Target, CcmA, the ATPase component of an ABC transporter involved in cytochrome c biogenesis, from Saccharospirillaceae: MPELLKAADLFCERDERILFADLSFAVDQGEILHIQGANGAGKTTLLRRLVGLSWVVEGNVTWHAPVADGDALDGNRFWYLAHRPAVTLLQTPLENLAFAMALHNQVLAPEALWQALSTVGLRGYEDVPAHSLSAGQQRRVSLARLYLDLPEVRLWLLDEPFTALDASAVNQLEQRIVSFAEQGGTVIMTSHHGLHHAAVRPLHIGAPL

Starting antibody Fv: VH: QVQLQESGPGLVKPSETLSLTCTVSGFPVDEDKWHWVRQAPGKGLEWLGVIGPGGKTDYNTPFTSRLTISVDTSKNQFSLKLSSVTAADTAVYYCARQKSSDFDHWGQGTLVTVSS VL: EIVLTQSPDFQSVTPKEKVTITCRASQSVRKRLHWYQQKPDQSPKLLIKHGILLESGIPSRFSGSGSGTDFTLTINSLEAEDAATYYCQQTLEYPWTFGQGTKLEIK

Computed backbone of the complex, before any changes:
Amino acid sequence: MPELLKAADLFCERDERILFADLSFAVDQGEILHIQGANGAGKTTLLRRLVGLSWVVEGNVTWHAPVADGDALDGNRFWYLAHRPAVTLLQTPLENLAFAMALHNQVLAPEALWQALSTVGLRGYEDVPAHSLSAGQQRRVSLARLYLDLPEVRLWLLDEPFTALDASAVNQLEQRIVSFAEQGGTVIMTSHHGLHHAAVRPLHIGAPL
Amino acid sequence: QVQLQESGPGLVKPSETLSLTCTVSGFPVDEDKWHWVRQAPGKGLEWLGVIGPGGKTDYNTPFTSRLTISVDTSKNQFSLKLSSVTAADTAVYYCARQKSSDFDHWGQGTLVTVSS
Amino acid sequence: EIVLTQSPDFQSVTPKEKVTITCRASQSVRKRLHWYQQKPDQSPKLLIKHGILLESGIPSRFSGSGSGTDFTLTINSLEAEDAATYYCQQTLEYPWTFGQGTKLEIK
């Protein structure tokens, strides 16, 4: 499979403590990169650097087609799900999904949005403002976009996506991640939960140098 | 394996332009940051400048009006031009690769003498 | 511009002794401080990166410590081949700067 990402010689320091150094890796299309390490090892910081939202990590990050737009990620080609849900609390789950779709210059039939919400266990909550939902339900609002049929989205960057999910929801999301990768999608994620699949490649960070 | 090799004239007349080329092997020149450093005889190291992806440059303050660093991707090279040279520009000139922010690979250096 | 001051400028040392070289920055450079060795008629060679990290292939008798403004390079049991000039470099902000150098000679 063609290379999608090359990261070279990444270095990160926080509070004058080195989190990682000499970190180099590549990710091919269709792979699942599982970033592993202790809490505080810099997993979220690394993910934010790969997205281009943080520059505290030194070193080179190169993205390639089909997700690149010149030197950076193409905003229409990826989902980034942060550790804290990026959910608009005054909007309903349906409105949150519609807004995420608009940011990717896409419009899907309302039926597709309802189906995605039902899939993540939010049936009956489509019109309830997100601030009225539990933390677990709010997480599911952000996850619902992963169940939309968007052929142009080829990359998922997921920060602890299994948090606040029960066992059945974890299993469902695992199956969706594996299915996405089998269809040629690429996933880069942090998680304490392991995945068992041939396309999963671990990346450990935070070890002593 | 990354390797760097400086080349260019060893003698340059005062007021003329010093021109050096660094040939890079083992890594694409347009995918990393590349530096020039010089060392006058018997003196310490002096950072001159850097060129990075997209041709973005930064130069040490005394050299901003005289120094140009450029890239030739077809030859996998980057170059230094220093105009209006004087005897004070006599030095060994090194090219170097930036890893994180450390210089992990250096060329062997080339002596440039400015003399009439 | 961040000024790096090394101490000593010169030291004549006996093989097997412990050698300590210091580098003081005029302002904090955090962990963006590197050490290089330069033997006569050779290019500089990276020894220690980010204040404390030993570069691959460098003998374990070399070590680095410090952060912020005060950094130390230590050679725990000097060998004859360690006779060289040692430079610190800061890479926190442009212009990147080097210390003036510390020359070690064998007695």
């Amino acid at each position: 499979m063609p290379e999608l990402l090359k990261a070279a010689d990444l270095f990160c320091e926080r509070d004058e403590r080195i989190l990682f150094a000499d970190l180099s890796f590549a990710v091919d299309q269709g792979e699942i990169l599982h970033i592993q390490g202790a809490n505080g090892a810099g997993k979220t910081t690394l993910l934010r650097r790969l997205v281009g939202l943080s520059w505290v990590v030194e070193g080179n990050v190169t993205w390639h087609a089909p997700v690149a737009d010149g030197d950076a990620l193409d905003g229409n080609r990826f989902w980034y799900l942060a550790h804290r849900p990026a959910v608009t609390l005054l909007q309903t789950p349906l409105e949150n999904l519609a807004f995420a779709m608009a940011l990717h210059n896409q419009v899907l039939a309302p039926e597709a949005l309802w189906q995605a919400l039902s899939t993540v266990g939010l049936r009956g909550y489509e019109d309830v403002p997100a601030h009225s939902l539990s933390a677990g339900q709010q997480r599911r609002v952000s996850l619902a976009r992963l169940y939309l049929d968007l052929p142009e989205v080829r990359l998922w960057l997921l920060d602890e996506p299994f948090t606040a999910l029960d066992a059945s929801a974890v299993n469902q999301l695992e199956q969706r991640i594996v299915s996405f990768a089998e269809q040629g999608g690429t996933v880069i994620m942090t998680s304490h939960h392991g995945l068992h699949h041939a396309a999963v490649r671990p990346l450990h960070i935070g070890a002593p140098l | 394996q990354v390797q760097l090799q400086e080349s260019g004239p060893g003698l340059v007349k005062p007021s003329e332009t010093l021109s050096l080329t660094c040939t890079v092997s083992g890594f694409p020149v347009d995918e990393d940051k590349w530096h020039w450093v010089r060392q006058a005889p018997g003196k310490g190291l002096e950072w001159l400048g850097v060129i990075g992806p997209g041709g973005k440059t930064d130069y040490n303050t005394p050299f901003t009006s005289r120094l140009t660093i450029s890239v030739d991707t077809s030859k996998n090279q980057f170059s230094l031009k220093l105009s209006s040279v004087t005897a004070a520009d006599t030095a060994v000139y090194y090219c170097a690769r930036q890893k994180s922010s450390d210089f992990d690979h250096w060329g062997q250096g080339t002596l440039v003498t400015v003399s009439s | 511009e961040i000024v790096l001051t090394q101490s000593p400028d010169f030291q004549s040392v006996t093989p097997k002794e412990k050698v300590t070289i210091t580098c003081r920055a005029s302002q904090s450079v955090r962990k963006r401080l590197h050490w290089y060795q330069q033997k006569p008629d050779q290019s500089p060679k990276l020894l220690i990166k980010h204040g404390i990290l030993l570069e691959s292939g460098i003998p374990s008798r070399f070590s680095g410590s410090g952060s912020g403004t005060d950094f130390t390079l230590t050679i725990n049991s000097l060998e004859a081949e360690d006779a060289a000039t040692y430079y610190c470099q800061q890479t926190l902000e442009y212009p990147w700067t080097f210390g003036q150098g510390t020359k070690l000679e064998i007695k």

The site is a largely acidic surface of strands and loops, where target Asp9, Glu13, Glu16, Asp22 and Glu58 accompany the polar Asn60 and the hydrophobic Phe11 and Ile18. Antibody residues are labelled HC (heavy chain) or LC (light chain) and numbered sequentially along each chain; unlabelled residues belong to the target. All structures and outcomes are computed, with each change's effect inferred from a predicted interface rather than measured. Each mutant is built on and compared with the current lead, initially the starting Fv.

## Mutant 1: HC K99H

HC Lys99, in CDR-H3, lies against Asp9 and forms a salt bridge with Asp22. With histidine here, the mutant is predicted to bind worse and is set aside. It cannot be placed reliably on the target, but a shorter, mostly neutral side chain probably complements the aspartates less well.

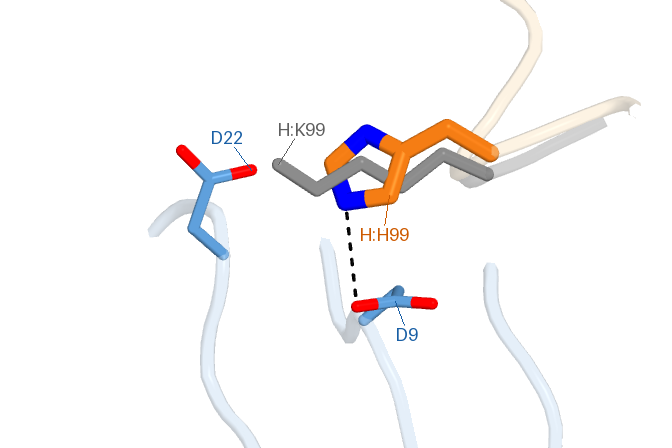
HC K99H beside target Asp9 and Asp22, with the old side chain in gray, the new one in orange and target residues in blue. Each close-up shows one of several predicted models, with close polar atoms joined by dashes; some don't hold up in repeat predictions, and the text doesn't count them.

## Mutant 2: LC R30W

Tryptophan replaces LC Arg30, a CDR-L1 residue that pairs with Glu13. Predicted binding is worse, so the arginine stays. The new contacts are uncertain, although a bulky neutral ring cannot supply the salt bridge, which may explain the loss.

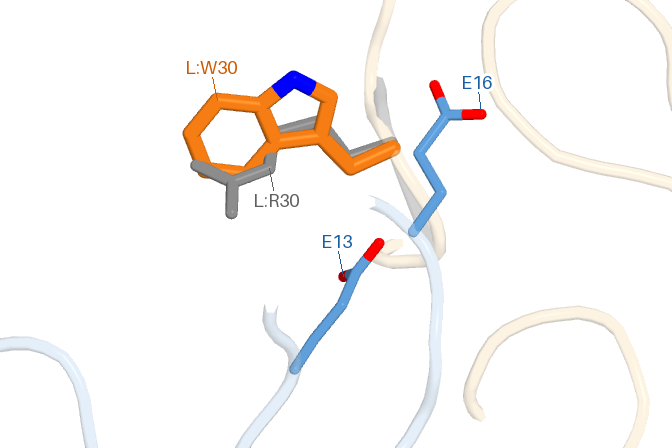
LC R30W with target Glu13 and Glu16.

## Mutant 3: LC H50M

LC His50, in CDR-L2, rests against Phe11. The methionine mutant is predicted to bind worse and is dropped. No dependable binding geometry emerges; a flat, polar ring plausibly suits this aromatic neighbour better than a flexible thioether does.

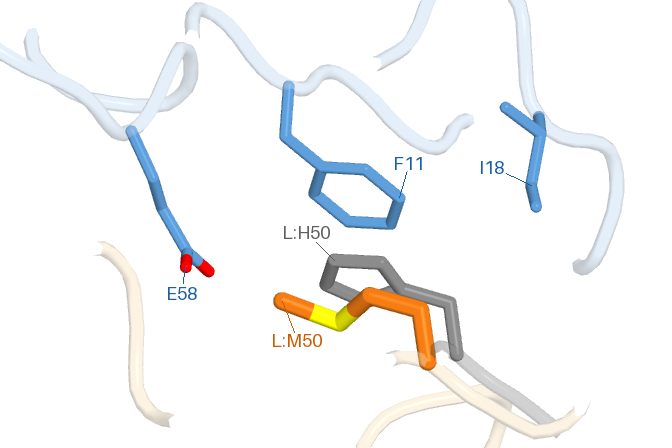
LC H50M with target Phe11, Ile18 and Glu58.

## Mutant 4: HC S100R + LC R30S

HC Ser100, in CDR-H3, hydrogen-bonds to Glu58, while LC Arg30 bridges to Glu13. Changed to arginine and serine respectively, they give a mutant predicted to bind far worse, and the current lead stands. The complex is poorly defined. Crowding in CDR-H3 and a lost charge pair could both contribute, but their effects cannot be separated.

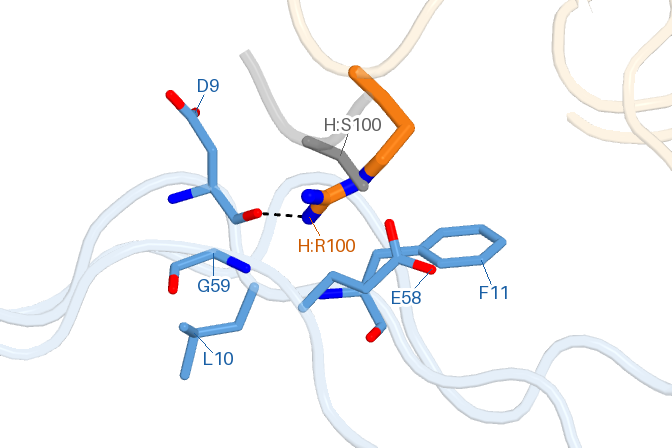
HC S100R with target Asp9, Phe11 and Glu58.

## Mutant 5: HC S100K + LC R32N

Both changes affect partners of Glu58, which takes a hydrogen bond from HC Ser100 and a salt bridge from LC Arg32 in CDR-L1. The pair is predicted to bind far worse, and neither change is kept. Without a trustworthy pose, disrupted recognition of Glu58 is only a plausible explanation.

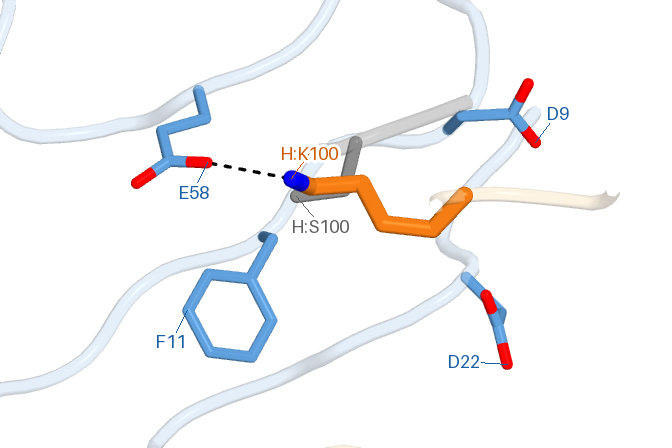
HC S100K with target Asp9, Phe11, Asp22 and Glu58.

## Mutant 6: LC L53I

LC Leu53, in CDR-L2, makes a hydrophobic contact with Ile18. Isoleucine leaves predicted binding about the same, and the current lead retains leucine. The new side chain still meets Ile18, as LC Lys31 now does too, suggesting that either aliphatic shape serves here.

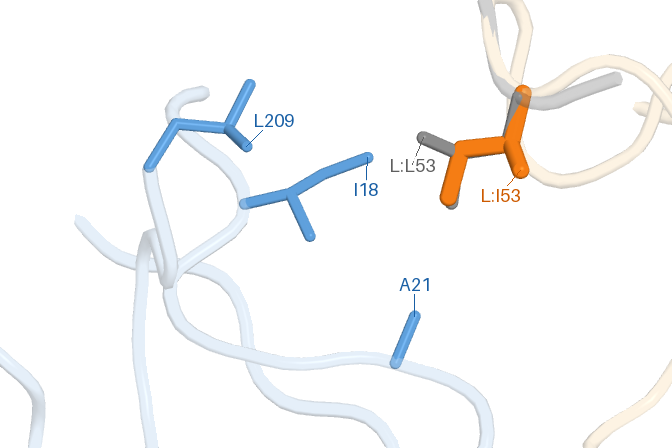
LC L53I with target Ile18, Ala21 and Leu209.

## Mutant 7: HC S100F

Phenylalanine replaces HC Ser100, removing the hydroxyl that bonds to Glu58. This single change is predicted to make binding far worse and is discarded. The antibody's placement is uncertain, but the ring is probably too large for the space and offers the carboxylate no comparable hydrogen bond.

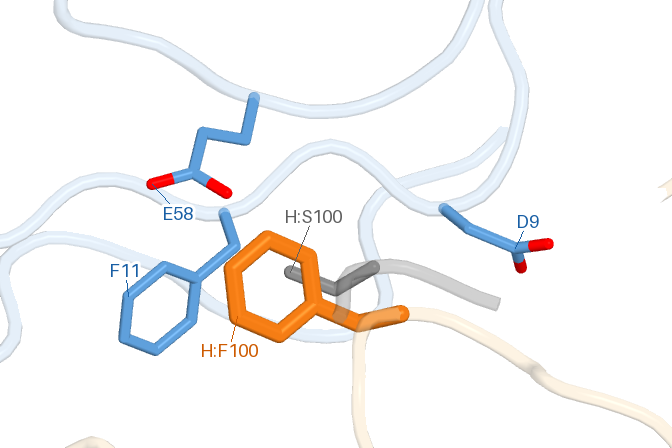
HC S100F with target Asp9, Phe11 and Glu58.

## Mutant 8: LC T91S

LC Thr91, in CDR-L3, has no consistent contact with the target. The serine mutant is predicted to bind better and becomes the current lead. LC Ser91 only grazes Glu58, too little to explain the gain; losing a methyl group may let nearby residues settle more favorably.

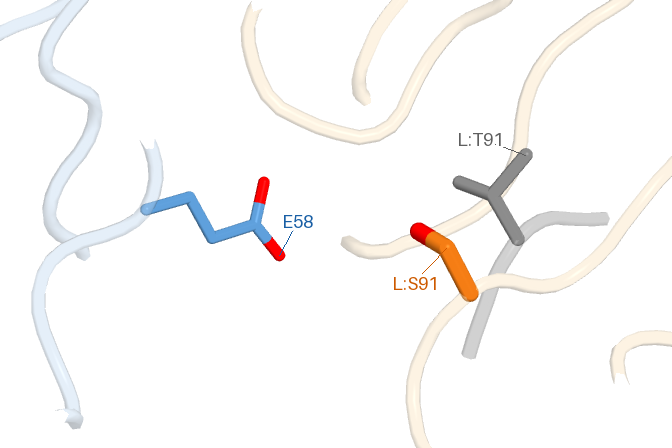
LC T91S with target Glu58.

## Mutant 9: HC S100R + LC R32T

In the current lead, HC Ser100 bonds to Glu58, while LC Arg32 lies against that glutamate, pairs with its charge and hydrogen-bonds to the Val56 backbone. Predicted binding is far worse after the double change, which is not carried forward. No new contacts can be assigned with confidence. Added bulk in CDR-H3, loss of the LC arginine, or both may be responsible.

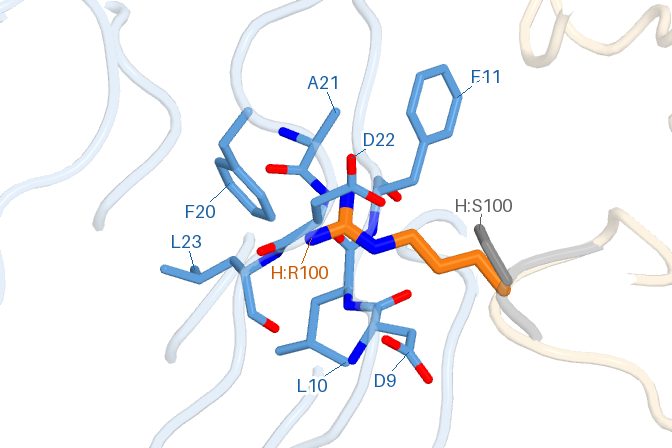
HC S100R laid onto the earlier design's pose, with target residues including Asp9, Phe11 and Asp22.

## Mutant 10: HC S100K

Lysine now replaces HC Ser100, the partner of Glu58, with no accompanying change. The mutant is predicted to bind far worse, so serine remains. Its pose is again unreliable. Since lysine and phenylalanine each fare poorly alone, size probably matters more here than charge, despite the nearby acids.

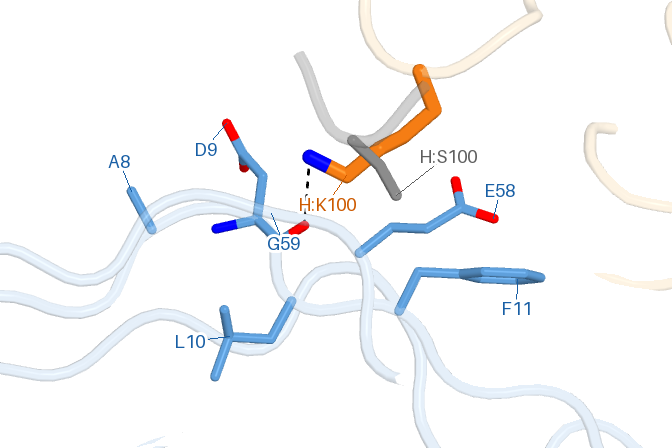
HC S100K with target Asp9, Leu10, Phe11 and Glu58.

## Mutant 11: HC K33T

HC Lys33, in CDR-H1, makes no persistent target contact. With threonine in its place, the antibody is predicted to bind worse, and the current lead is unchanged. Threonine also lacks a regular partner, while HC Ser100 loses its bond to Glu58 and LC Glu55 sits near the like-charged Asp22. The lysine may act indirectly, through loop shape or long-range attraction.

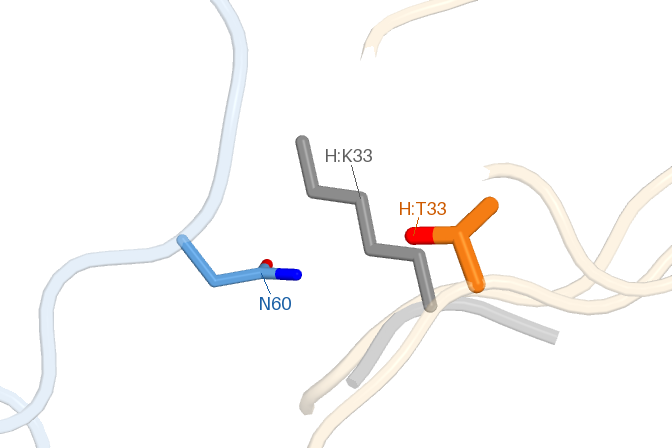
HC K33T with target Asn60.

## Mutant 12: HC D32N

HC Asp32, in CDR-H1, hydrogen-bonds to Asn60. Its amide counterpart is predicted to bind better, and the change joins LC T91S in the current lead. HC Asn32 preserves the bond, and HC Glu31 gains contact with Thr62, although the bond from HC Ser100 to Glu58 disappears. Shedding a negative charge near an acidic surface is a likely benefit.

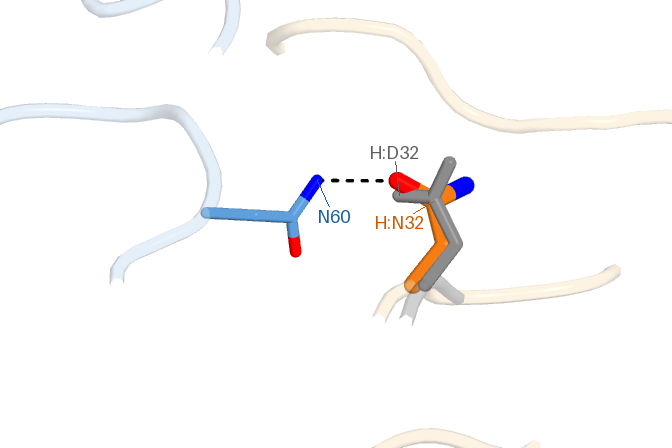
HC D32N with target Asn60.

## Mutant 13: HC K33D

HC Lys33, which now brushes Asn60, is changed to aspartate. The charge reversal worsens predicted binding and is not retained. Contact with Asn60 stays marginal, but LC His50 loses a hydrogen bond to Glu58. Both replacements of this lysine remove a positive charge, consistent with an electrostatic role.

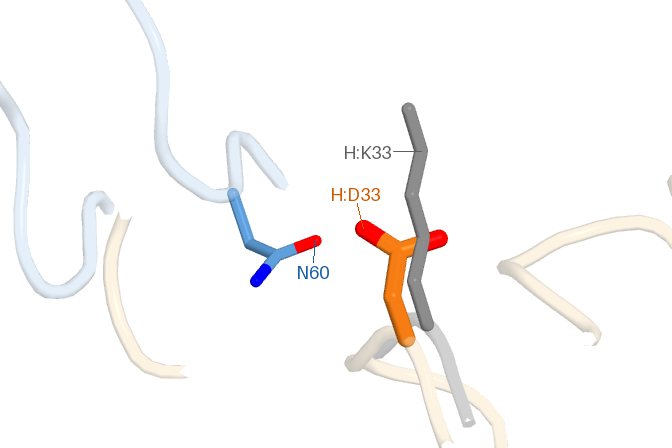
HC K33D with target Asn60.

## Mutant 14: LC K31F + LC K49R

LC Lys31, in CDR-L1, lies against Glu13 and Glu16 and has a backbone hydrogen bond to Glu13. LC Lys49, in the framework, pairs with Asp22. The double mutant is predicted to bind better and becomes the current lead.

LC Phe31 keeps the earlier contacts and also reaches Arg17 and Ile18, while LC Arg49 maintains the salt bridge. Elsewhere, HC Ser100 bonds to the Asp9 backbone and HC Ser101 settles against Glu58, but HC Lys99 loses its bridge to Asp22 and LC Ser67 releases Glu16. Broader packing by the ring may help, though neither change is tested alone.

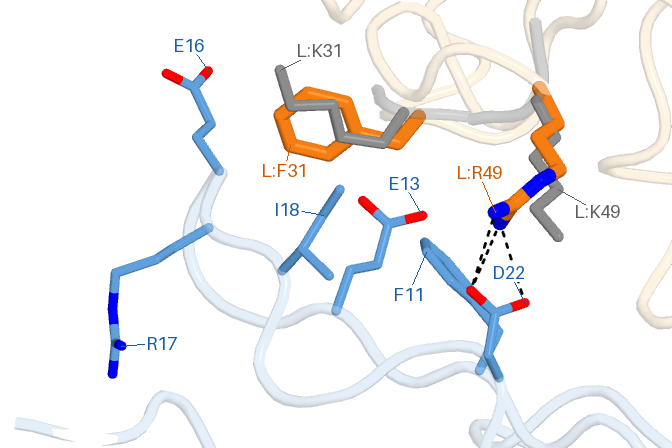
LC K31F + LC K49R with target Glu13, Glu16, Arg17, Ile18 and Asp22.

## Mutant 15: HC Q98E

HC Gln98, in CDR-H3, has only glancing contact with Asn60. The glutamate mutant is predicted to bind worse, so glutamine is kept. That light contact persists, but HC Glu31 loses a salt bridge with Lys6. Local contacts do not explain the outcome; extra negative charge near an acidic site may be the cause.

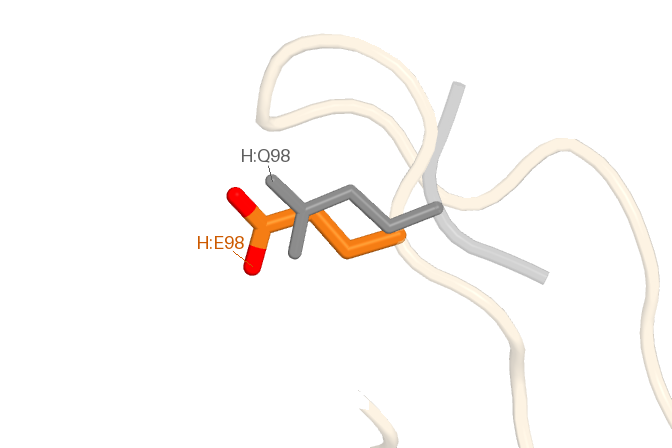
HC Q98E, with no target residue close enough to be drawn.

## Final design and site preferences

The best design overall is mutant 14, carrying HC D32N + LC K31F + LC K49R + LC T91S. It is predicted to bind far better than the starting Fv, and its interface is modelled with confidence.

Final sequence: VH: QVQLQESGPGLVKPSETLSLTCTVSGFPVDENKWHWVRQAPGKGLEWLGVIGPGGKTDYNTPFTSRLTISVDTSKNQFSLKLSSVTAADTAVYYCARQKSSDFDHWGQGTLVTVSS VL: EIVLTQSPDFQSVTPKEKVTITCRASQSVRFRLHWYQQKPDQSPKLLIRHGILLESGIPSRFSGSGSGTDFTLTINSLEAEDAATYYCQQSLEYPWTFGQGTKLEIK

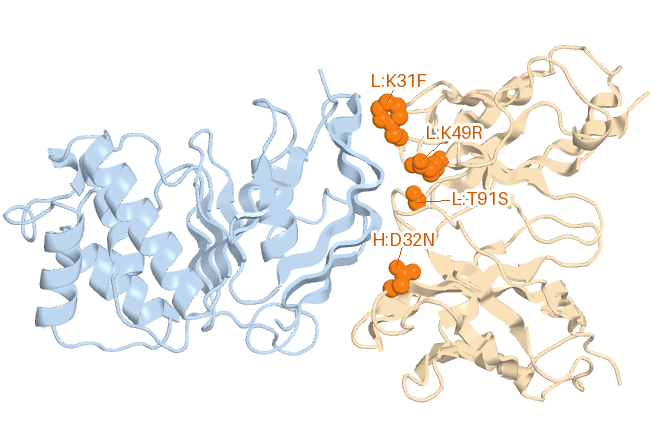
The whole final complex, with the target in pale blue, the antibody in pale orange and side chains that differ from the start as orange spheres.

The predictions favor basic side chains placed opposite the target's acids. LC Arg32 pairs with Glu13 and Glu58, LC Arg49 with Asp22, HC Arg97 with Asp9 and HC Lys56 with Asp71. HC Lys33, HC Lys99 and LC Arg30 are also preferred to their tested replacements, although none forms a salt bridge in the final model.

Around Phe11 and Ile18, the favored design presents rings and aliphatic groups. LC His50 meets Phe11 while bonding to Glu58, and LC Phe31, LC Ile52 and LC Leu53 gather at Ile18, with isoleucine about equivalent at the last position. Compact polar residues suit other positions: HC Asn32 facing Asn60, HC Ser100 at the Asp9 backbone, and HC Ser101 and LC Ser91 near Glu58.

Above all, the predictions disfavor large side chains at HC position 100, even positive ones. They also argue against acids at HC positions 32, 33 and 98, whereas HC Glu31 is accommodated with a basic partner in target Lys6.